Minibinder variants against a Paracoccus creatinase N-terminal domain-containing protein

The target is a creatinase N-terminal domain-containing protein from Paracoccus.

Target sequence: MPPVSLPRDGFAPRRLALRAIMDGRGVDAVILSRPRSLAHYGGLAAPGGALLVVTAREALLLQTGGWERAAALLPKGCALGHENAAAEELAILVQALGPRRVLCLAAEIARQVGGR

Starting binder: SNNARVRALIEIDVEDEDGDVETYVALVDTFFEDGEIEVDIVIEDRHGRNRRVYFIVEIPGPIRPGPYKRIRNLSEGVRVVAFTLDEVEDLDAN

Predicted structure:
């Protein structure tokens, strides 16, 4: 299945808030993988295996293809945000992209999702 | 095993000219020999400058996939803060 660019929906203000975090931390793209994050930013109700890639201009839903497919969607040279990605997930990304600046945004995302 | 081919994910803190720390993630293919993994590579920072990444990981017991914490950093302004073996191929066989 091809990636789906999410439209201006009821969750777009939440994605704008995420982009504010990205701007403040100097991050060009964030890969969201946790169910609560996918629900919060994308409105996905049972998103087994899905990823949401948020850039300054788009929110791309990947229902299949996992982290390898997400890597193919990232801008060259991007600084990448993640929410506590596992070592094997990061390995998939850097295998595809080479060495990459990364930042963990789990704490900031948790605060927006409702997690104090 | 005294000898293995390994692949590691490393997390690297690089100090820029202003003293700010930026984190990079890289994969390295290297070897485990006699209780150690020695890595001496170059990465390109976000400004296009080459940064030497030189360190040794001491592994006194059996080598296996997973994280290792005994990292001795040998490069100025560059520090490996996480080292995780992703693949291990035993070269001794027996």

Every structure and binding outcome described here comes from computation, and none from experiment.

Variant 1. What does Y24F/V25S do to the starting design, the first baseline?

Result: The pair is predicted to impair binding severely. In the baseline, both residues sit on the binder's second strand, Tyr24 against target Arg100 and Arg101, and Val25 against target Val94 and Val102, with a backbone hydrogen bond to Arg100. The variant cannot be placed reliably on the target. Putting a small, polar serine against two valines is a plausible cause, though the lost tyrosine hydroxyl may also matter.

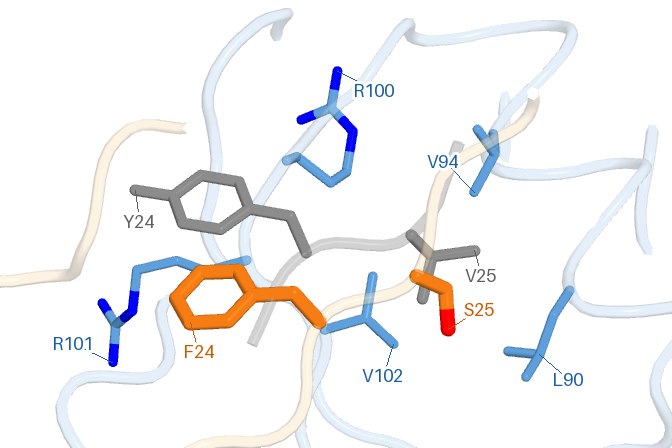
V25S and Y24F, with old side chains in gray, new ones in orange, and target Leu90, Val94, Arg100, Arg101 and Val102 in blue. Dashes in these pictures mark polar contacts in a single prediction; the description keeps to bonds found in a majority of the models.

Variant 2. How does E22Q/V25Q, on the same strand, compare?

Result: This too is predicted to impair binding greatly, and no dependable complex emerges. Binder Glu22, which lies against target Arg101, loses its negative charge, while a polar amide replaces the hydrophobic Val25. Together with the first variant, this suggests that position 25 needs a nonpolar side chain, although neither tests it alone.

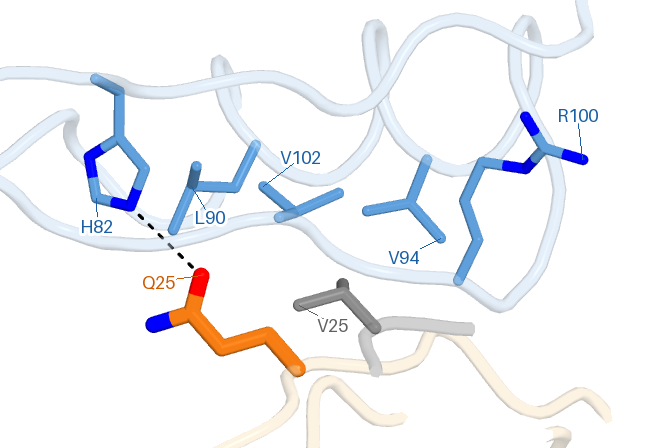
V25Q with target His82, Leu90, Val94, Arg100 and Val102.

Variant 3. What follows from R7Q/V25L/E44P/T84I, spread over four strands?

Result: The set is predicted to improve binding and becomes the baseline. Binder Leu25 keeps the valine's contacts and also reaches target Leu90. On the sixth strand, Ile84 covers target Ala87, Glu88 and Ala91, where threonine met only Ala87. Pro44, on the third strand, brushes target Pro99, whereas glutamate had no lasting partner.

In exchange, binder Gln7 only grazes target Gln95, to which arginine made a hydrogen bond. Binder Leu9 loses target Ala91, and binder Thr23 loses its backbone hydrogen bond to target Val102. Binder Arg46, however, no longer sits near the like charge of target Arg101. Broader hydrophobic contact and less repulsion may outweigh the losses, but no single mutation can take the credit.

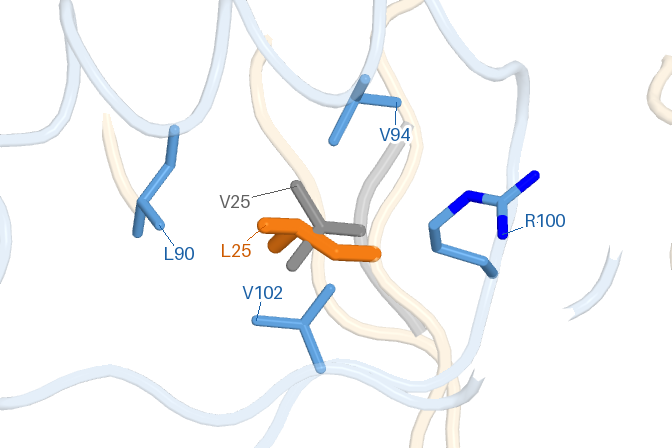
V25L with target Leu90, Val94, Arg100 and Val102.

Variant 4. What is the effect of L25V/L27F/V42S/P44T?

Result: These mutations are predicted to impair binding. Binder Val25 gives up target Leu90, and Ser42 and Thr44 lose the third strand's light contacts with target Pro99. On the second strand, Phe27 adds target Val94 to the leucine's partners, Ala91 and Gln95. The Leu9 and Thr23 contacts lost in variant 3 return, but so does the closeness of binder Arg46 to target Arg101. This mix of gains and losses points to no one cause.

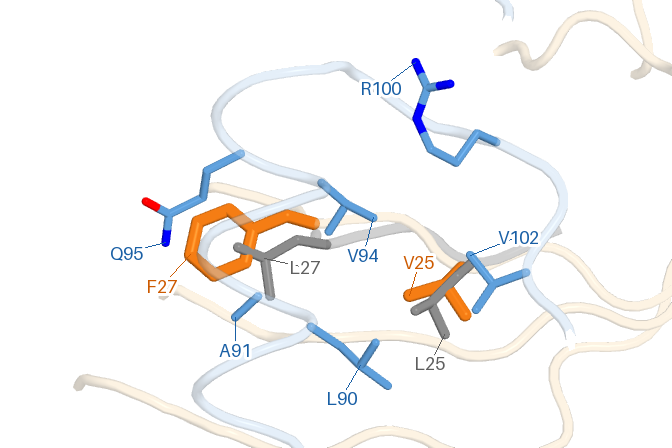
L25V and L27F with target Leu90, Ala91, Val94, Gln95, Arg100 and Val102.

Variant 5. How does the binder respond to A26Y/L27N?

Result: Predicted binding is sharply impaired, with no trustworthy bound arrangement. In the baseline, binder Ala26 rests on target Pro99, and Leu27 on Ala91 and Gln95 of the target helix. Tyrosine may be too bulky for the alanine's place, and asparagine offers the helix less nonpolar surface than leucine. Either could be responsible.

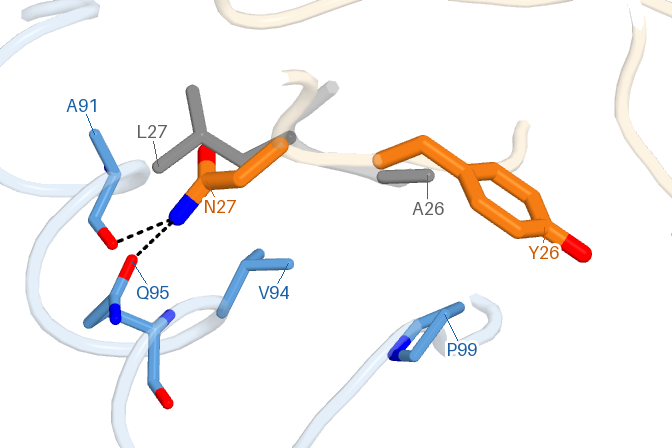
A26Y and L27N with target Ala91, Val94, Gln95 and Pro99.

Variant 6. What happens with L9H/Y24R/L27D/I41A?

Result: The combination is predicted to impair binding heavily, and the binder's position becomes uncertain. Three interface residues change together: Leu9 on the first strand, which meets target Ala87; Tyr24, beside target Arg100 and Arg101; and Leu27, against the target helix. Arginine at 24 could repel the target arginines, while histidine and aspartate remove hydrophobic surface. Binder Ile41 has no persistent target contact, so shortening it may act through the binder's own fold.

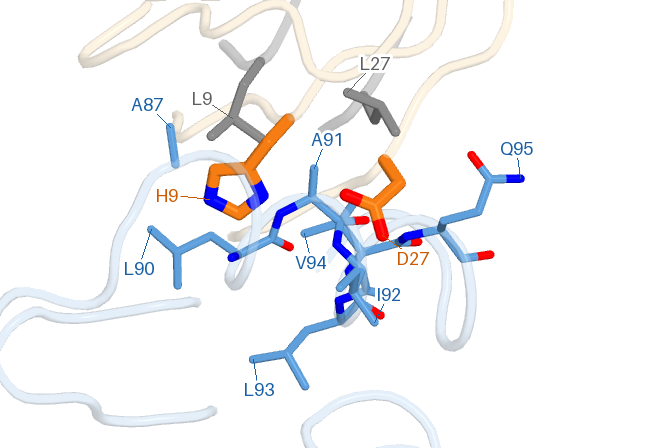
L9H and L27D laid onto the baseline's pose, with target residues including Ala87, Leu90, Ala91, Val94 and Gln95.

Variant 7. What comes of introducing two aromatic residues with E22Y/I41W?

Result: The pair is predicted to impair binding. Binder Tyr22 lies against target Arg101 as glutamate did, and Trp41, on the third strand, gains only a faint contact with target Pro99. Losing the negative charge beside the arginine is a reasonable explanation, though the binder may also have trouble accommodating tryptophan.

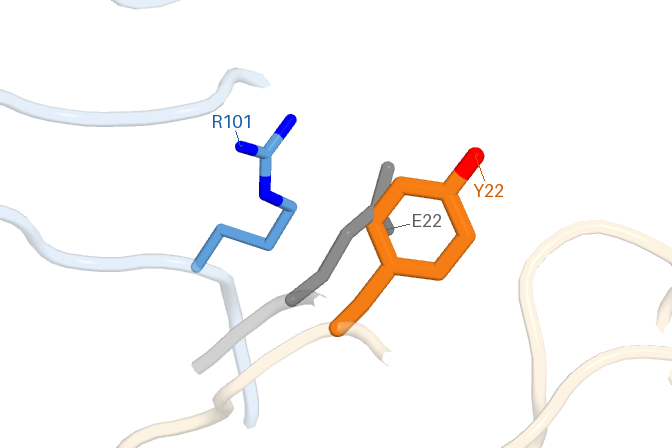
E22Y with target Arg101.

Variant 8. How does Q7T/Y24E fare?

Result: It is predicted to impair binding severely, leaving no reliable model of the complex. Binder Gln7 only skims target Gln95, so suspicion falls mainly on the loss of Tyr24. Glutamate might seem a natural partner for target Arg100 and Arg101, but arginine also offers a long aliphatic stem and a flat end group. An aromatic ring may suit those surfaces better than an opposite charge does.

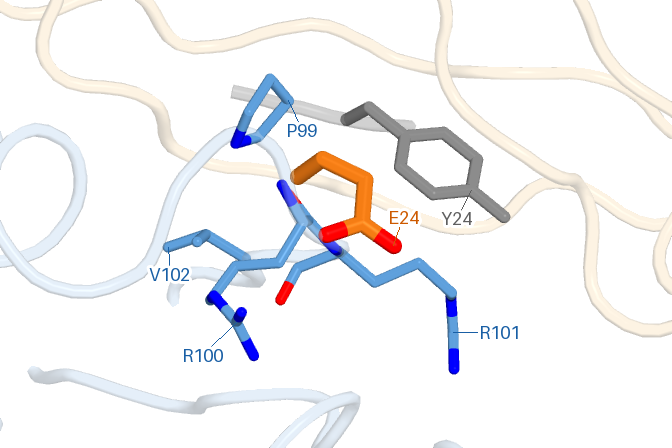
Y24E laid onto the baseline's pose, with target Pro99, Arg100, Arg101 and Val102.

Variant 9. What does L25V/D86L do?

Result: Together these mutations are predicted to improve binding, and both enter the baseline. On the binder's sixth strand, Asp86 had no stable partner, whereas Leu86 settles against target Ala87 and Glu88. This adds nonpolar contact and may relieve repulsion from that glutamate. Binder Val25 loses target Leu90 but keeps Val94, Val102 and the backbone bond to Arg100.

As in variant 4, binder Leu9 regains target Ala91, and binder Thr23 regains its backbone bond to target Val102. Valine at 25 may therefore let the binder and target strands pair more fully, although its share of the gain is not isolated.

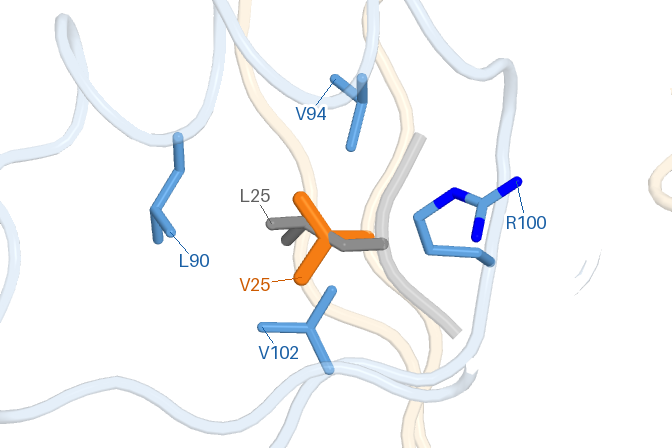
L25V with target Leu90, Val94, Arg100 and Val102.

Variant 10. Where does L9F/V39I/I41L/G61A leave the design?

Result: The set is predicted to impair binding. Binder Phe9 meets the same target residues as leucine, Ala87, Leu90 and Ala91, while binder Ile84 loses its contact with Ala87. Positions 39 and 41 on the third strand and 61 in a loop have no regular target contact before or after. The larger ring may disturb neighboring packing, or the other mutations may alter the fold.

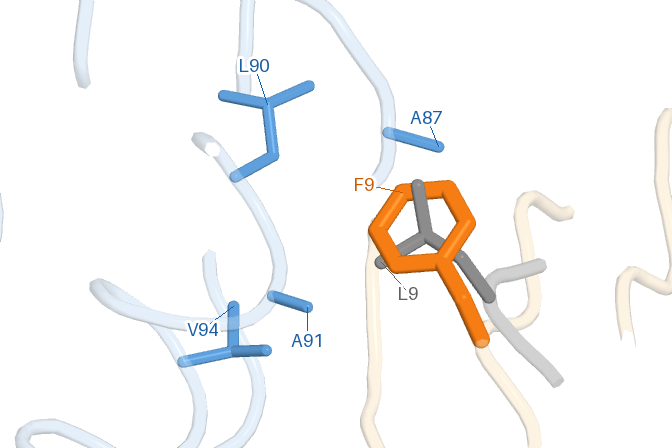
L9F with target Ala87, Leu90, Ala91 and Val94.

Variant 11. What is the outcome of T23S/Y24E/L27H/L86V?

Result: A large impairment of binding is predicted, and the binder finds no convincing placement. It again loses the Tyr24 ring beside the target arginines. A more polar histidine replaces Leu27, which here contacts target Ala91, Val94 and Gln95, and Leu86 is shortened beside target Ala87 and Glu88. Serine could in principle keep the backbone bond from binder position 23 to target Val102, so positions 24 and 27 are likelier causes, in line with earlier variants.

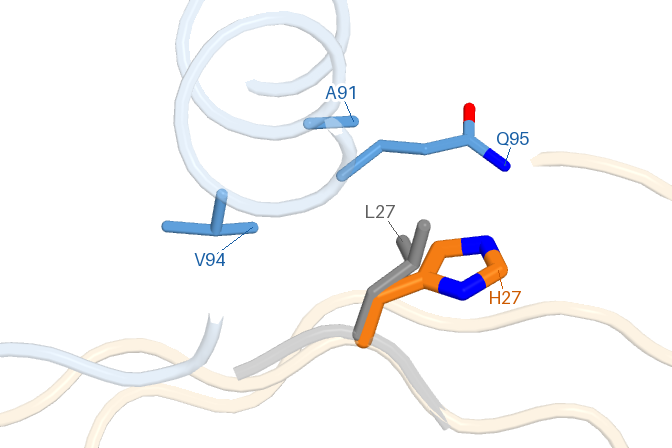
L27H laid onto the baseline's pose, with target Ala91, Val94 and Gln95.

Variant 12. How does I84T/E87S, on the sixth strand, compare?

Result: The pair is predicted to improve binding and is carried forward as the baseline. Binder Thr84 gives up the isoleucine's contact with target Ala87, which binder Ser87 now lightly touches; Glu87 had no consistent partner. Elsewhere, binder Pro44 comes to rest against target Arg100. Removing a negative charge from the strand near target Glu88 may help, but the contacts do not clearly explain the gain.

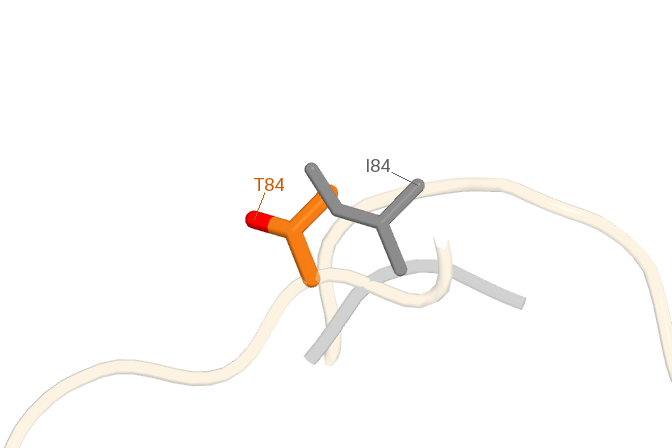
I84T, with the old binder laid onto the new pose and no target residue near enough to draw.

Variant 13. What follows from adding two acidic residues with Q7E/P44E?

Result: They are predicted to impair binding. Binder position 7 has no sustained target contact as either glutamine or glutamate. At position 44, the proline's packing against target Arg100 gives way to a glancing contact with target Gly77. That loss is the more visible explanation, though the added charges could also contribute.

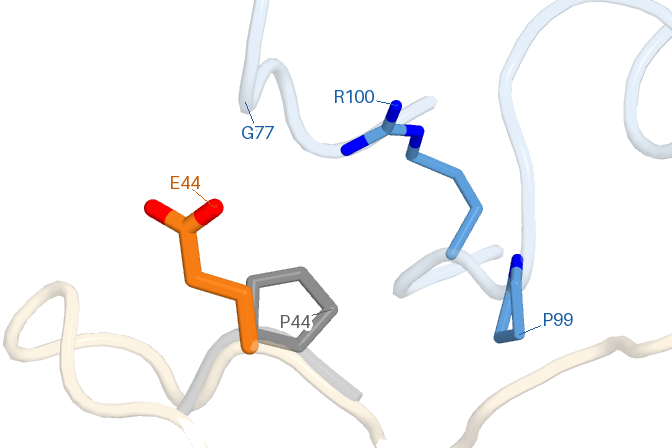
P44E with target Gly77, Pro99 and Arg100.

Variant 14. What happens with L27K/V42I?

Result: This variant is predicted to impair binding greatly. Binder Lys27 keeps the leucine's contact with target Gln95 and even adds a hydrogen bond to it, while position 42 grazes target Pro99 as before. The contacts alone do not account for the drop. One inference is that holding a charge near target Ala91 and Val94, partly away from water, costs more than the hydrogen bond returns.

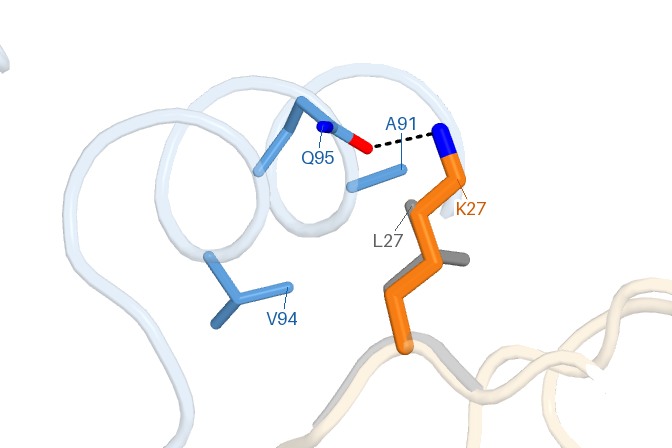
L27K with target Ala91, Val94 and Gln95.

Variant 15. What is the effect of L86F/S87A?

Result: Predicted binding is impaired. In this baseline, binder Leu86 makes only light contact with target Ala87 and Leu90; phenylalanine presses more fully on Leu90 but leaves Ala87. Binder residue 87 brushes target Ala87 whether it is serine or alanine. A poorer fit of the ring or the missing hydroxyl could be responsible.

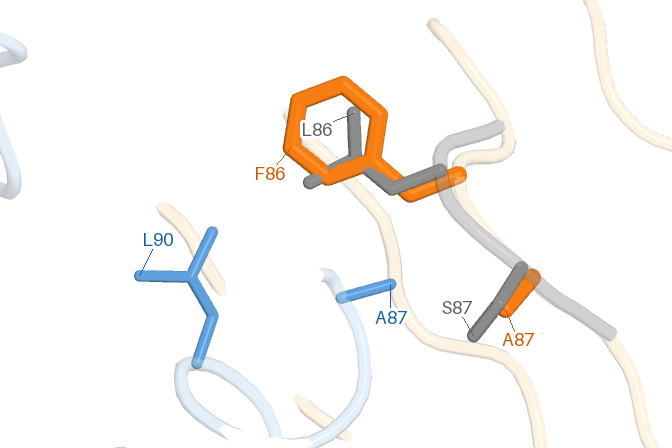
Binder mutations L86F and S87A with target Ala87 and Leu90.

Variant 16. How does the binder respond to E22W/I43A?

Result: The two mutations are predicted to impair binding. In the baseline, binder Glu22 now forms a salt bridge with target Arg101. Tryptophan still lies against the arginine but cannot pair with its charge, much like tyrosine in variant 7. On the third strand, Ala43 sits more closely on target Pro99 than isoleucine did. That apparently does not offset the lost salt bridge or any packing lost within the binder.

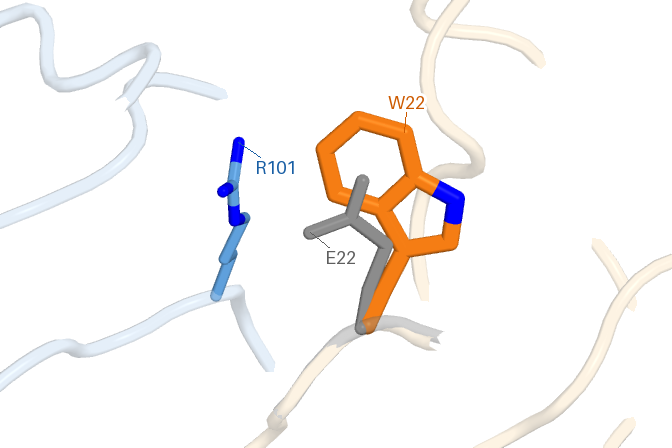
E22W with target Arg101.

Variant 17. What does L9W/E22D/A26N/V42W do?

Result: It is predicted to impair binding severely, and no credible complex is obtained. Tryptophans replace binder Leu9, which fits against target Ala87, Leu90 and Ala91, and binder Val42, which just reaches target Pro99. A larger, polar asparagine replaces Ala26 against that same proline. Crowding is plausible, and aspartate at 22, though still negative, may be too short for the salt bridge to target Arg101.

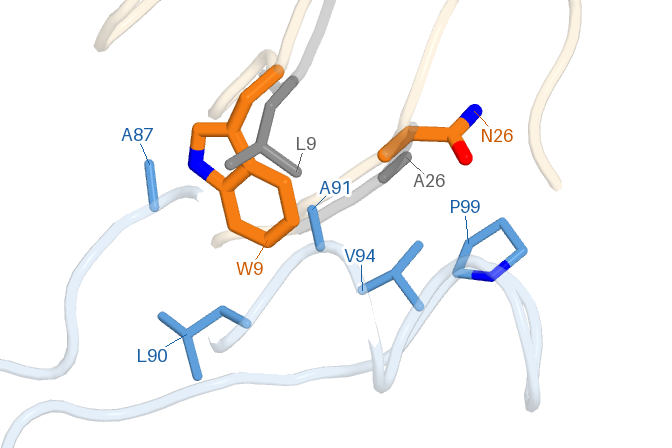
L9W and A26N with target Ala87, Leu90, Ala91, Val94 and Pro99.

The best design overall is variant 12, which is predicted to improve binding greatly over the start. It carries R7Q/E44P/D86L/E87S, with positions 25 and 84 back at their starting residues.

Final binder: SNNARVQALIEIDVEDEDGDVETYVALVDTFFEDGEIEVDIVIPDRHGRNRRVYFIVEIPGPIRPGPYKRIRNLSEGVRVVAFTLLSVEDLDAN

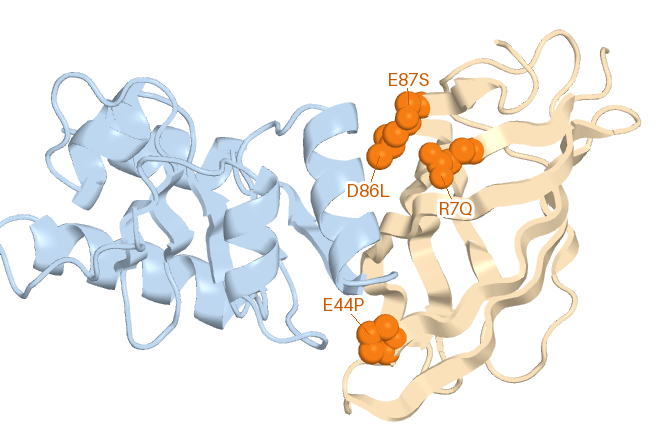
The whole final complex, with the target in pale blue, the binder in pale orange and the side chains that differ from the start as orange spheres.

Against this target, the predictions favor a binder whose second strand pairs with the target's strand, through backbone hydrogen bonds from binder Thr23 to target Val102 and from binder Val25 to target Arg100. Along that binder strand they favor glutamate at 22 for a salt bridge to target Arg101, tyrosine at 24 against both target arginines, valine or perhaps leucine at 25 against target Val94 and Val102, and a small alanine at 26 against target Pro99. Leucines at binder positions 9 and 27 suit the target helix from Ala87 to Gln95. At the margins, the preferred design has Pro44 against target Arg100, and uncharged leucine and serine at binder positions 86 and 87.

The predictions disfavor polar side chains at binder position 25, polar or charged ones at 27, a charge in place of Tyr24, larger residues at 26, and aromatic rings at 9, 22, 27 or 86. Because every variant combines mutations, these preferences are inferences from the series as a whole, best supported where several variants agree.